# Nanobody changes against a DUF3892 domain-containing protein from Desulfosporosinus

Target sequence: MGDYGIYKVRFNINHSKIREAQVYKIKDNTININESITMNRESIISKIYSHDSFVTLIKDPGGYLQKGAEVYIYQLCLEDYIKTEDNCIRTDYLGKLSEF

Starting nanobody, numbered sequentially along the chain: QVQLVESGGGLAKPGGSLRLSCVATGTIFNINIMGWYRQAPGKDRELVAEIDSGRIISYADSVKGRFTISRDDAKNAVYLQMSDLKSEDTAVYYCNILLGSNVILLGGGNFYWGQGTRVTVSS

In silico complex, binder last:
């Protein structure tokens, strides 16, 4: 069971779904900033179904990197979406992450 | 003991260009992330551009195609080439760096900030 942090995302053309993300493995509340993984949407969803945890990584007002919100799968109209909250919109939603 | 010194700000006309520089001095080890943020009066500080050691670059939507970030690791410097300047680019610009590779997600400061350099775009 792995713990992962999502730092940046790349959306599809209409910004409805995340195509891939820049991800760090979290160990002992620590990441190695030089060891990012570019993880596609299907891999993220598969890992969540396999009980891995994903959180967003955000900068706080002081500029420190910290854990944000947990990422869950929400099923809408027989399609999976990855979200940090249930907003009933047919989009992925990971809050306010930078795009790469 | 890390100090960041920004330079290159000033007054520009709309459509003009400026180049910001930031040089890190002191006990410099591994600069893994370098970036530029800006804060306009009455607004929150926002990311403008960021570049990591692996050369992944991010830009704010408002500056894509107009601004270019680059880094010079030999000089411990990060640059922001600003072109096609608009009045909404008026702000204090801060450079920001991450030293080291292991980031503690609830720990103390991993990022260092410069003092800022003012950019004013007006006709």
């Amino acid at each position: 069971m792995g713990d992962y942090g999502i730092y940046k995302v790349r959306f599809n053309i209409n910004h409805s779904k995340i195509r891939e993300a820049q991800v760090y493995k979290i160990k002992d509340n620590t990441i190695n900033i030089n060891e990012s993984i570019t993880m596609n949407r299907e891999s993220i969803i598969s890992k969540i179904y396999s009980h891995d945890s994903f959180v967003t990584l955000i900068k706080d007002p002081g500029g420190y990197l910290q854990k944000g919100a947990e990422v869950y799968i929400y099923q809408l109209c027989l399609e999976d979406y990855i979200k940090t909250e249930d907003n009933c919109i047919r989009t992925d939603y990971l809050g306010k992450l930078s795009e790469f | 003991q890390v100090q960041l010194v920004e330079s290159g700000g000033g007054l520009a006309k709309p459509g003009g260009s400026l180049r910001l520089s930031c040089v890190a001095t002191g006990t410099i080890f591994n600069i893994n992330i370098m970036g530029w943020y800006r804060q306009a009066p009455g607004k929150d500080r926002e990311l403008v551009a960021e570049i990591d050691s692996g050369r992944i670059i991010s830009y704010a939507d408002s500056v894509k195609g107009r601004f270019t970030i680059s880094r010079d690791d030999a000089k411990n410097a990060v640059y922001l080439q600003m072109s096609d300047l608009k009045s909404e680019d008026t702000a204090v610009y801060y450079c920001n760096i991450l030293l080291g590779s292991n980031v503690i997600l609830l720990g103390g400061g991993n990022f260092y900030w410069g003092q800022g350099t003012r950019v004013t775009v007006s006709s």

All structures and outcomes here are computed rather than measured, with each effect judged by comparing predicted interfaces.

1. With S101G and N102D in CDR3, the candidate scores above the starting design and becomes the template, the design on which further changes are made. Gly101 keeps the backbone hydrogen bond that serine makes with target Ile33. Where Asn102 only brushes the target, Asp102 rests against target Thr30 and hydrogen-bonds to target Asn32. The gain could come from these contacts or from glycine's greater backbone freedom, and the pair does not separate the two.

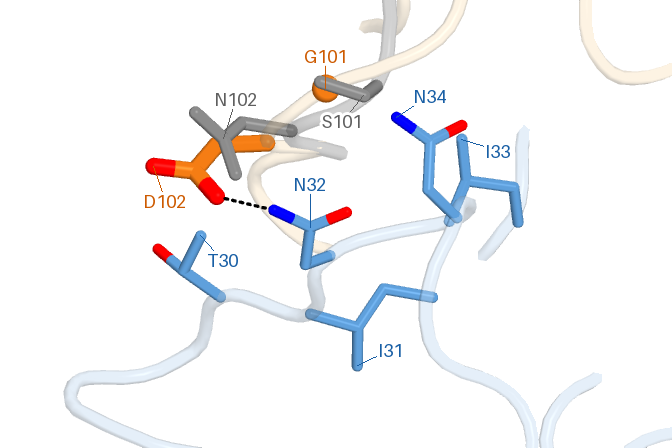
S101G and N102D beside target Thr30 to Asn34, with old side chains gray, new ones orange and target residues blue. Here and below, any dashes link polar atoms that lie close in one sampled model; the text goes by what most predictions agree on, which may be fewer bonds.

2. S58T in CDR2 and L99Y in CDR3 score below the template. Thr58 preserves serine's hydrogen bond and packing with target Lys8, while Tyr99 loses leucine's faint contact with target Ile33. The nearby loop rearranges, so that binder Asp102 replaces Gly101 as the backbone partner of target Ile33 and leaves target Thr30. This shifted pairing may be the cost, and neither change is kept.

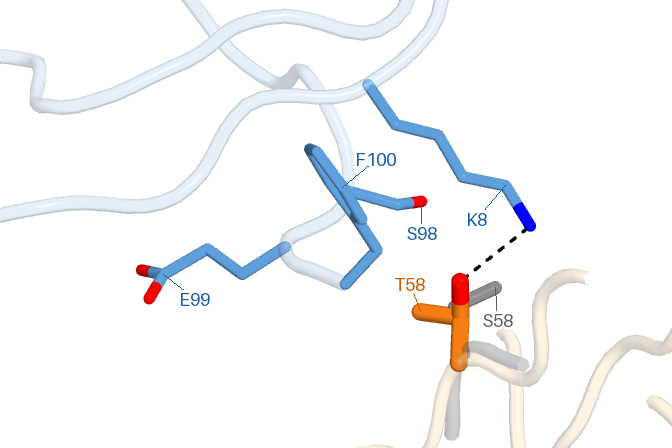
S58T with target Lys8, Ser98, Glu99 and Phe100.

3. L106G, alone in CDR3, scores above the template and is carried forward. Leu106 only grazes target Leu65 and Gln66, whereas Gly106 forms a backbone hydrogen bond with that Leu65. Framework Trp113 also gains contact with target Gly62. Removing a side chain that contributes little plausibly lets the loop settle more easily against this target strand.

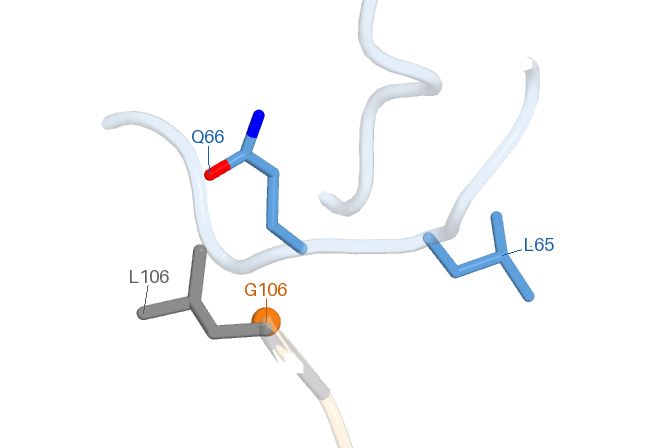
L106G with target Leu65 and Gln66.

4. G106Y and G107M put the candidate far below the template. Before the changes, Gly106 bonds to the backbone of target Leu65 and Gly107 lightly touches target Tyr64. Afterwards the binder cannot be placed reliably, so there are no new contacts to interpret. Replacing adjacent glycines with large residues may crowd or stiffen this part of CDR3.

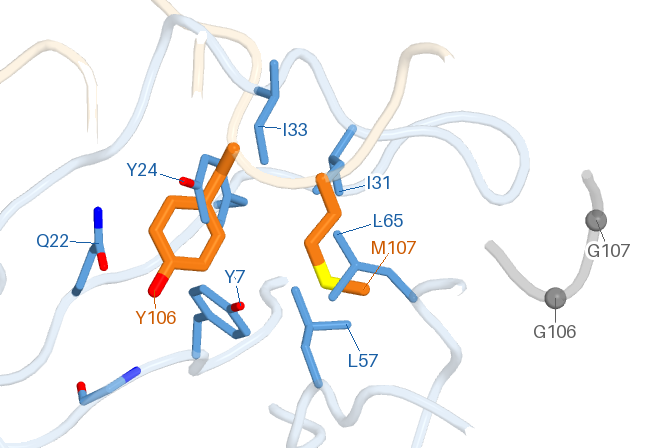
G106Y and G107M laid onto the template's pose, with target residues including Ile31, Ile33, Leu57 and Leu65.

5. The CDR3 pair G101L and I104L scores far below the template. Leu101 retains the backbone bond to target Ile33 and leans on target Asn34, while Leu104 turns a marginal contact with target Asn29 into steady packing. Binder Asp102, however, loses its hydrogen bond to target Asn32. Both leucines meet polar asparagines, which probably offer little reward for hydrophobic contact.

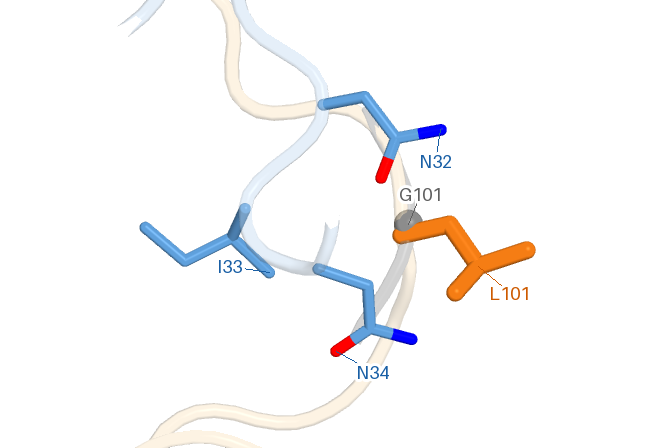
G101L with target Asn32, Ile33 and Asn34.

6. With G100E and G108P, the candidate scores about level with the template, which stays as it is. Glu100 lies against target Asn34, which glycine scarcely reaches, and Pro108 remains as marginal to target Tyr64 as Gly108. These CDR3 glycines appear replaceable, at least together, though the added contact brings no evident benefit.

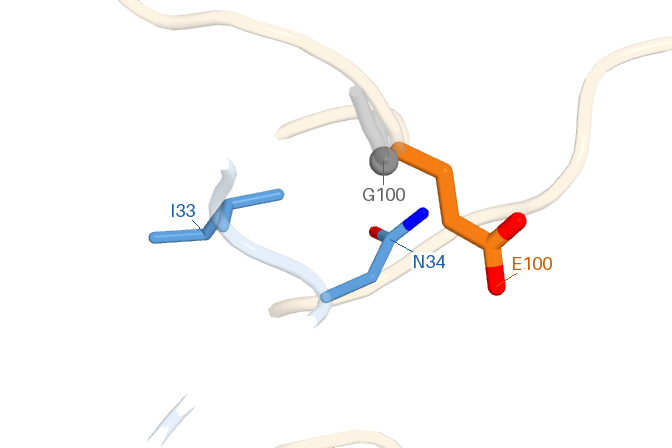
G100E with target Ile33 and Asn34.

7. I33Y in CDR1 and I56K in CDR2 score far below the template. Binder Ile33 normally sits against the target's own Ile33, and binder Ile56 against target Gln22 and Phe100. The candidate has no dependable pose. Tyrosine may be too large for the first site, and lysine would bring a positive charge near target Lys8, but either change could be responsible.

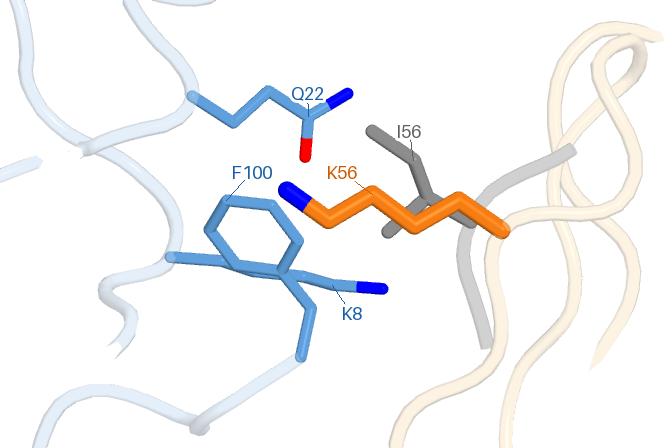
I56K laid onto the template's pose, with target Lys8, Gln22 and Phe100.

8. On its own, G101D scores below the template. Asp101 keeps the backbone bond to target Ile33, and both it and binder Ser53 gain hydrogen bonds to target Asn34. Against that, binder Asp102 loses its bond to target Asn32, and framework Asp61 comes near the like-charged target Glu99. Adjacent aspartates may strain the loop, or glycine's flexibility may simply be worth more than the new bonds.

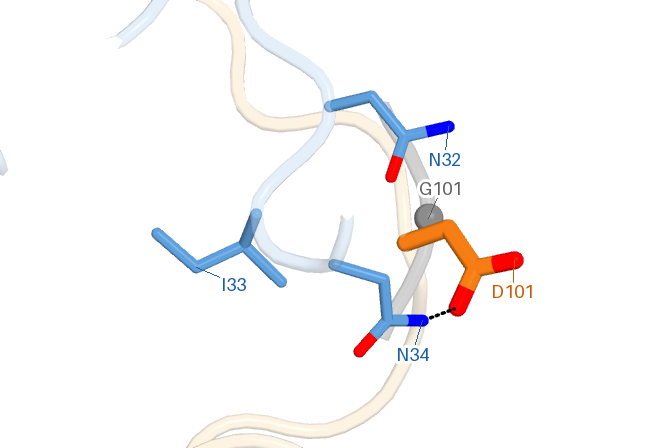
G101D with target Asn32, Ile33 and Asn34.

9. The candidate carrying I33T and F111G scores below the template. In CDR1, Thr33 gives up isoleucine's contact with target Ile33, and in CDR3, Gly111 gives up the ring's contacts with target Gly63 and Tyr64. Binder Asn96 gains a hydrogen bond to target Lys59 and binder Trp113 reaches target Gly63, without making up the difference. Lost nonpolar packing at one or both sites is the likely cause.

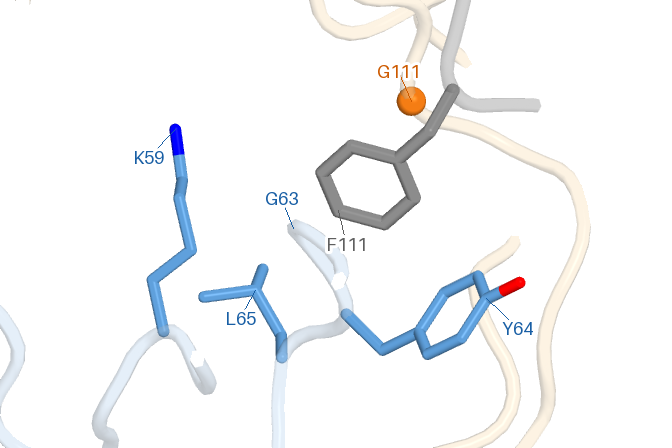
F111G with target Lys59, Gly63, Tyr64 and Leu65.

10. L99Y with G106L scores far below the template. Tyr99, like leucine, hardly meets target Ile33. Leu106 keeps the backbone bond to target Leu65 and adds contact with target Gln66, while binder Asp102 loses its bond to target Asn32. The result agrees with the preference for glycine in candidate 3, but the bond to Leu65 survives here, so that bond alone cannot explain the preference.

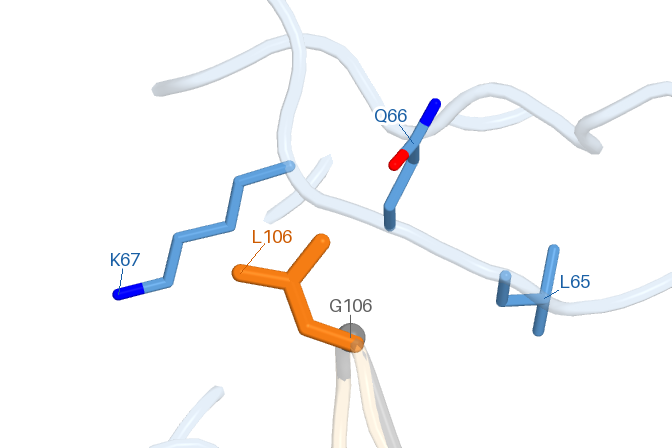
G106L with target Leu65, Gln66 and Lys67.

11. S58I and D102N take the score far below the template's. Ile58 touches target Lys8 and Ser98 but has no hydroxyl to hydrogen-bond with the lysine. Asn102 stays against target Thr30 and loses the bond to target Asn32. In CDR2, Asp52 and Ile56 both leave target Gln22, the aspartate forming a salt bridge with target Lys8 instead. The lost hydrogen bonds and reshuffled polar network probably both contribute.

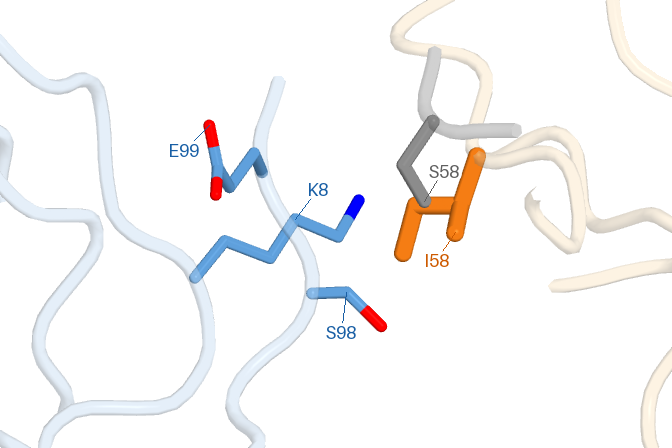
S58I with target Lys8, Ser98 and Glu99.

12. G108S and F111Y, both in CDR3, score above the template and join it. Ser108 packs against target Tyr64, which glycine only skims. Tyr111 keeps a ring on that same tyrosine and hydrogen-bonds to the backbone of target Leu65, something phenylalanine's side chain cannot do. Either change may supply the gain. Binder Trp113 lets go of target Gly62 and binder Asp102 loses its bond to target Asn32, so neither interaction appears essential.

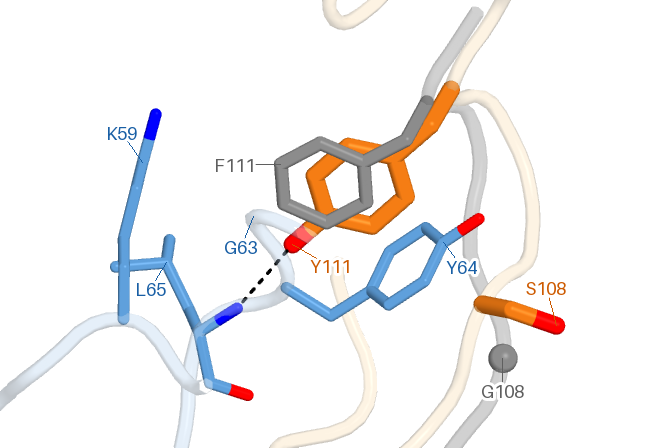
G108S and F111Y with target Lys59, Gly63, Tyr64 and Leu65.

13. S108W scores below the new template. Tryptophan lies against target Tyr64 just as serine does, and nothing else shifts, so the contacts do not explain the drop. The much larger side chain finds no additional partner, and Ser108 stays.

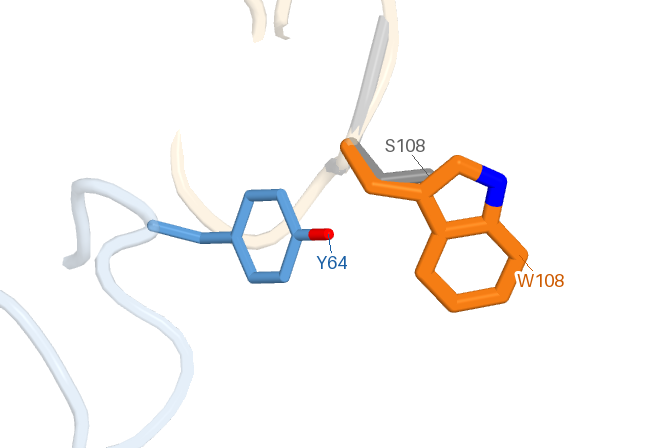
S108W with target Tyr64.

14. Combining G106Y and S108P gives a score below the template's. Tyr106 holds the backbone bond to target Leu65, rests on target Gln66 and hydrogen-bonds to the backbone of target Lys67. Meanwhile Pro108 loses contact with target Tyr64, and binder Val103 comes away from target Ile33. Tyrosine can therefore fit at 106 in the model, but its extra contacts seem not to offset the lost packing or a stiffer loop.

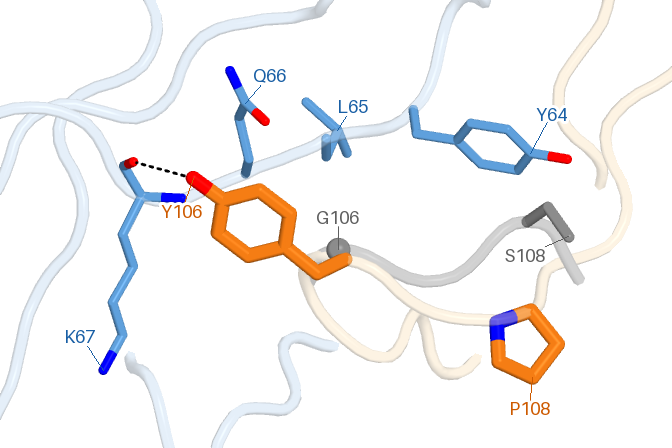
G106Y and S108P with target Tyr64 to Lys67.

15. D52Y in CDR2 and L98M in CDR3 score far below the template. Tyr52 trades aspartate's hydrogen bond to target Gln22 for packing against target Ile33, which Met98 touches as leucine does. Binder Asn32 loses its bond to the backbone of that isoleucine, and binder Glu50 no longer packs against target Tyr7 and Lys8. A bulky ring may be displacing its polar neighbours, although a share for methionine cannot be excluded.

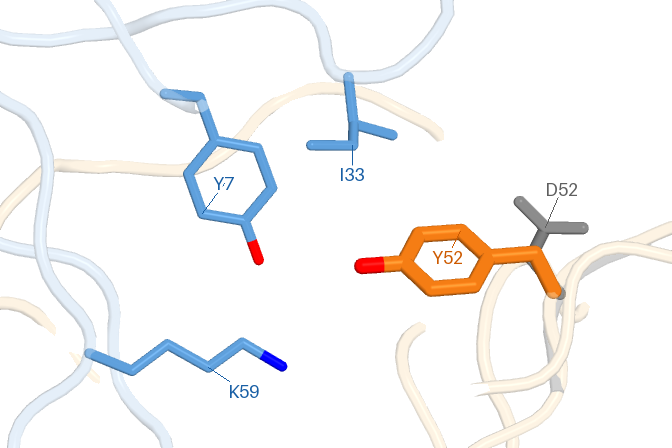
D52Y with target Tyr7, Ile33 and Lys59, the template laid onto the candidate's pose.

16. G101S and Y111F, each restoring a starting residue, score far below the template. Ser101 maintains the backbone bond to target Ile33. Phe111 lies against target Tyr64 and Leu65 but lacks the hydroxyl that bonds to the latter's backbone. Target Ile33 also loses its hydrogen bond from binder Asn32 and its packing with binder Val103. This suggests that Gly101, Tyr111 or both matter even with Asp102 and Ser108 in place.

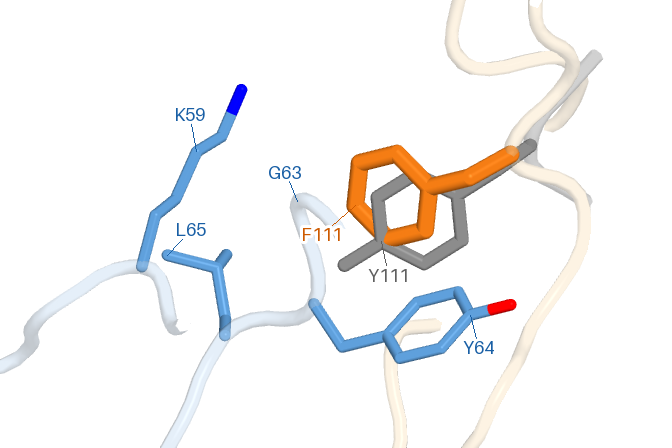
Y111F with target Lys59, Gly63, Tyr64 and Leu65.

17. The single change G101Y scores far below the template. Glycine pairs with the backbone of target Ile33, whereas tyrosine leaves the binder's placement uncertain. Here the effect belongs to position 101 alone. Together with the milder loss for aspartate, it suggests that the loop needs either the small size or the backbone angles of glycine.

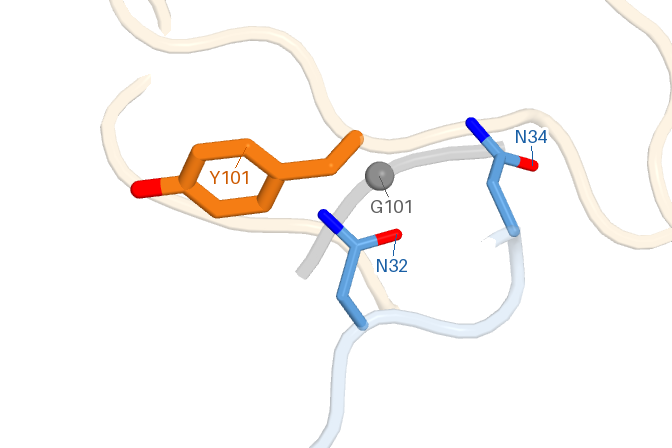
G101Y laid onto the template's pose, with target Asn32 and Asn34.

18. Pairing L99I with G101Y scores far below the template as well. Leu99 has only a glancing contact with target Ile33, the backbone partner of Gly101, and again no trustworthy complex emerges. Isoleucine does not rescue the tyrosine, and its own effect cannot be read, since G101Y is enough to cause a large drop.

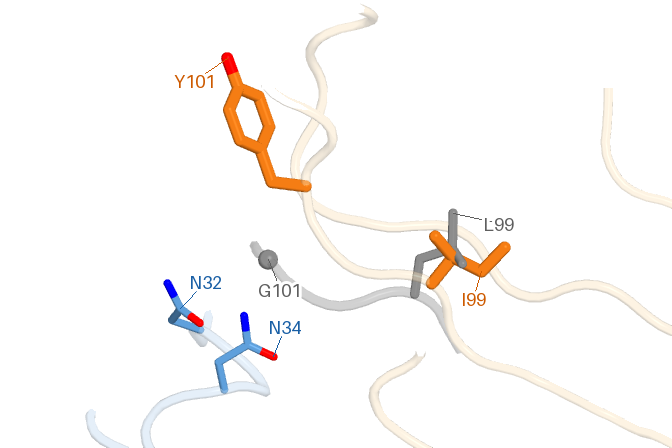
L99I and G101Y laid onto the template's pose, with target Asn32 and Asn34.

19. With I33V and G106L, the candidate scores far below the template. Valine shortens the CDR1 side chain that meets target Ile33, and leucine returns bulk to where Gly106 pairs with target Leu65. The pose is too uncertain to show new contacts. Candidates 3 and 10 make leucine the likelier cause, but valine is not tested alone.

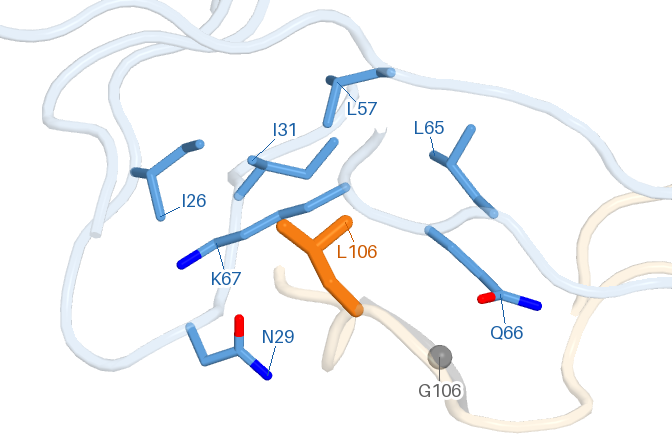
G106L with target residues including Leu57, Leu65, Gln66 and Lys67.

The best design overall is candidate 12, which carries S101G, N102D, L106G, G108S and F111Y, all in CDR3. It scores far above the starting design, and its interface is predicted with confidence.

Final sequence: QVQLVESGGGLAKPGGSLRLSCVATGTIFNINIMGWYRQAPGKDRELVAEIDSGRIISYADSVKGRFTISRDDAKNAVYLQMSDLKSEDTAVYYCNILLGGDVILGGSGNYYWGQGTRVTVSS

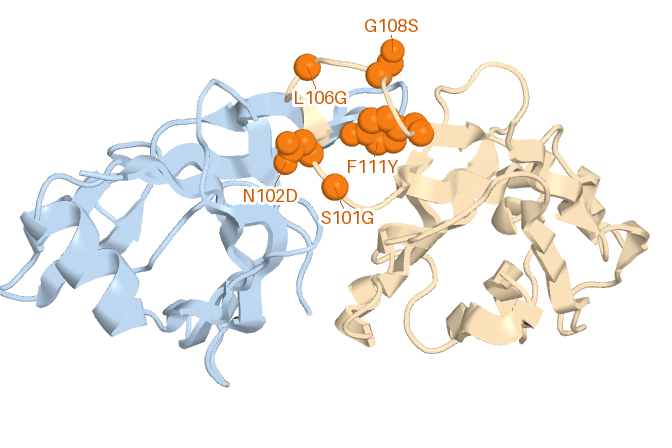
The whole final complex, with the target pale blue, the binder pale orange and side chains that differ from the start as orange spheres.

The predictions favor a CDR3 that pairs its backbone with the target's: binder Gly101, Val103, Leu105 and Gly106 bond to target Ile33, Ile31, Asn29 and Leu65, respectively. Glycine is the preferred residue among those tried at 101 and 106. Hydrophobic bulk sits instead at binder Leu105, never varied here, among target Ile26, Ile31, Leu57 and Leu65. Around target Tyr64, the favored combination is a small serine at 108 and a tyrosine at 111, which offers both a ring and a hydrogen bond. Support for those two, and for aspartate at 102, comes largely from paired changes.

Elsewhere, the predictions favor keeping aliphatic side chains at binder 33 and 98 against target Ile33, and at binder 56 against target Phe100. They also favor the existing polar network, in which binder Glu50 forms salt bridges with target Lys8 and Lys59, and binder Asn32, Tyr37, Asp52 and Ser58 hydrogen-bond to target Asn34, Lys59, Gln22 and Lys8, respectively. They disfavor adding side chains at 101 or 106, tryptophan at 108 and, less certainly, bulkier, more hydrophobic residues at 52 or 58. At the two backbone-pairing glycines especially, an extra side-chain contact is a poor guide to better predicted binding.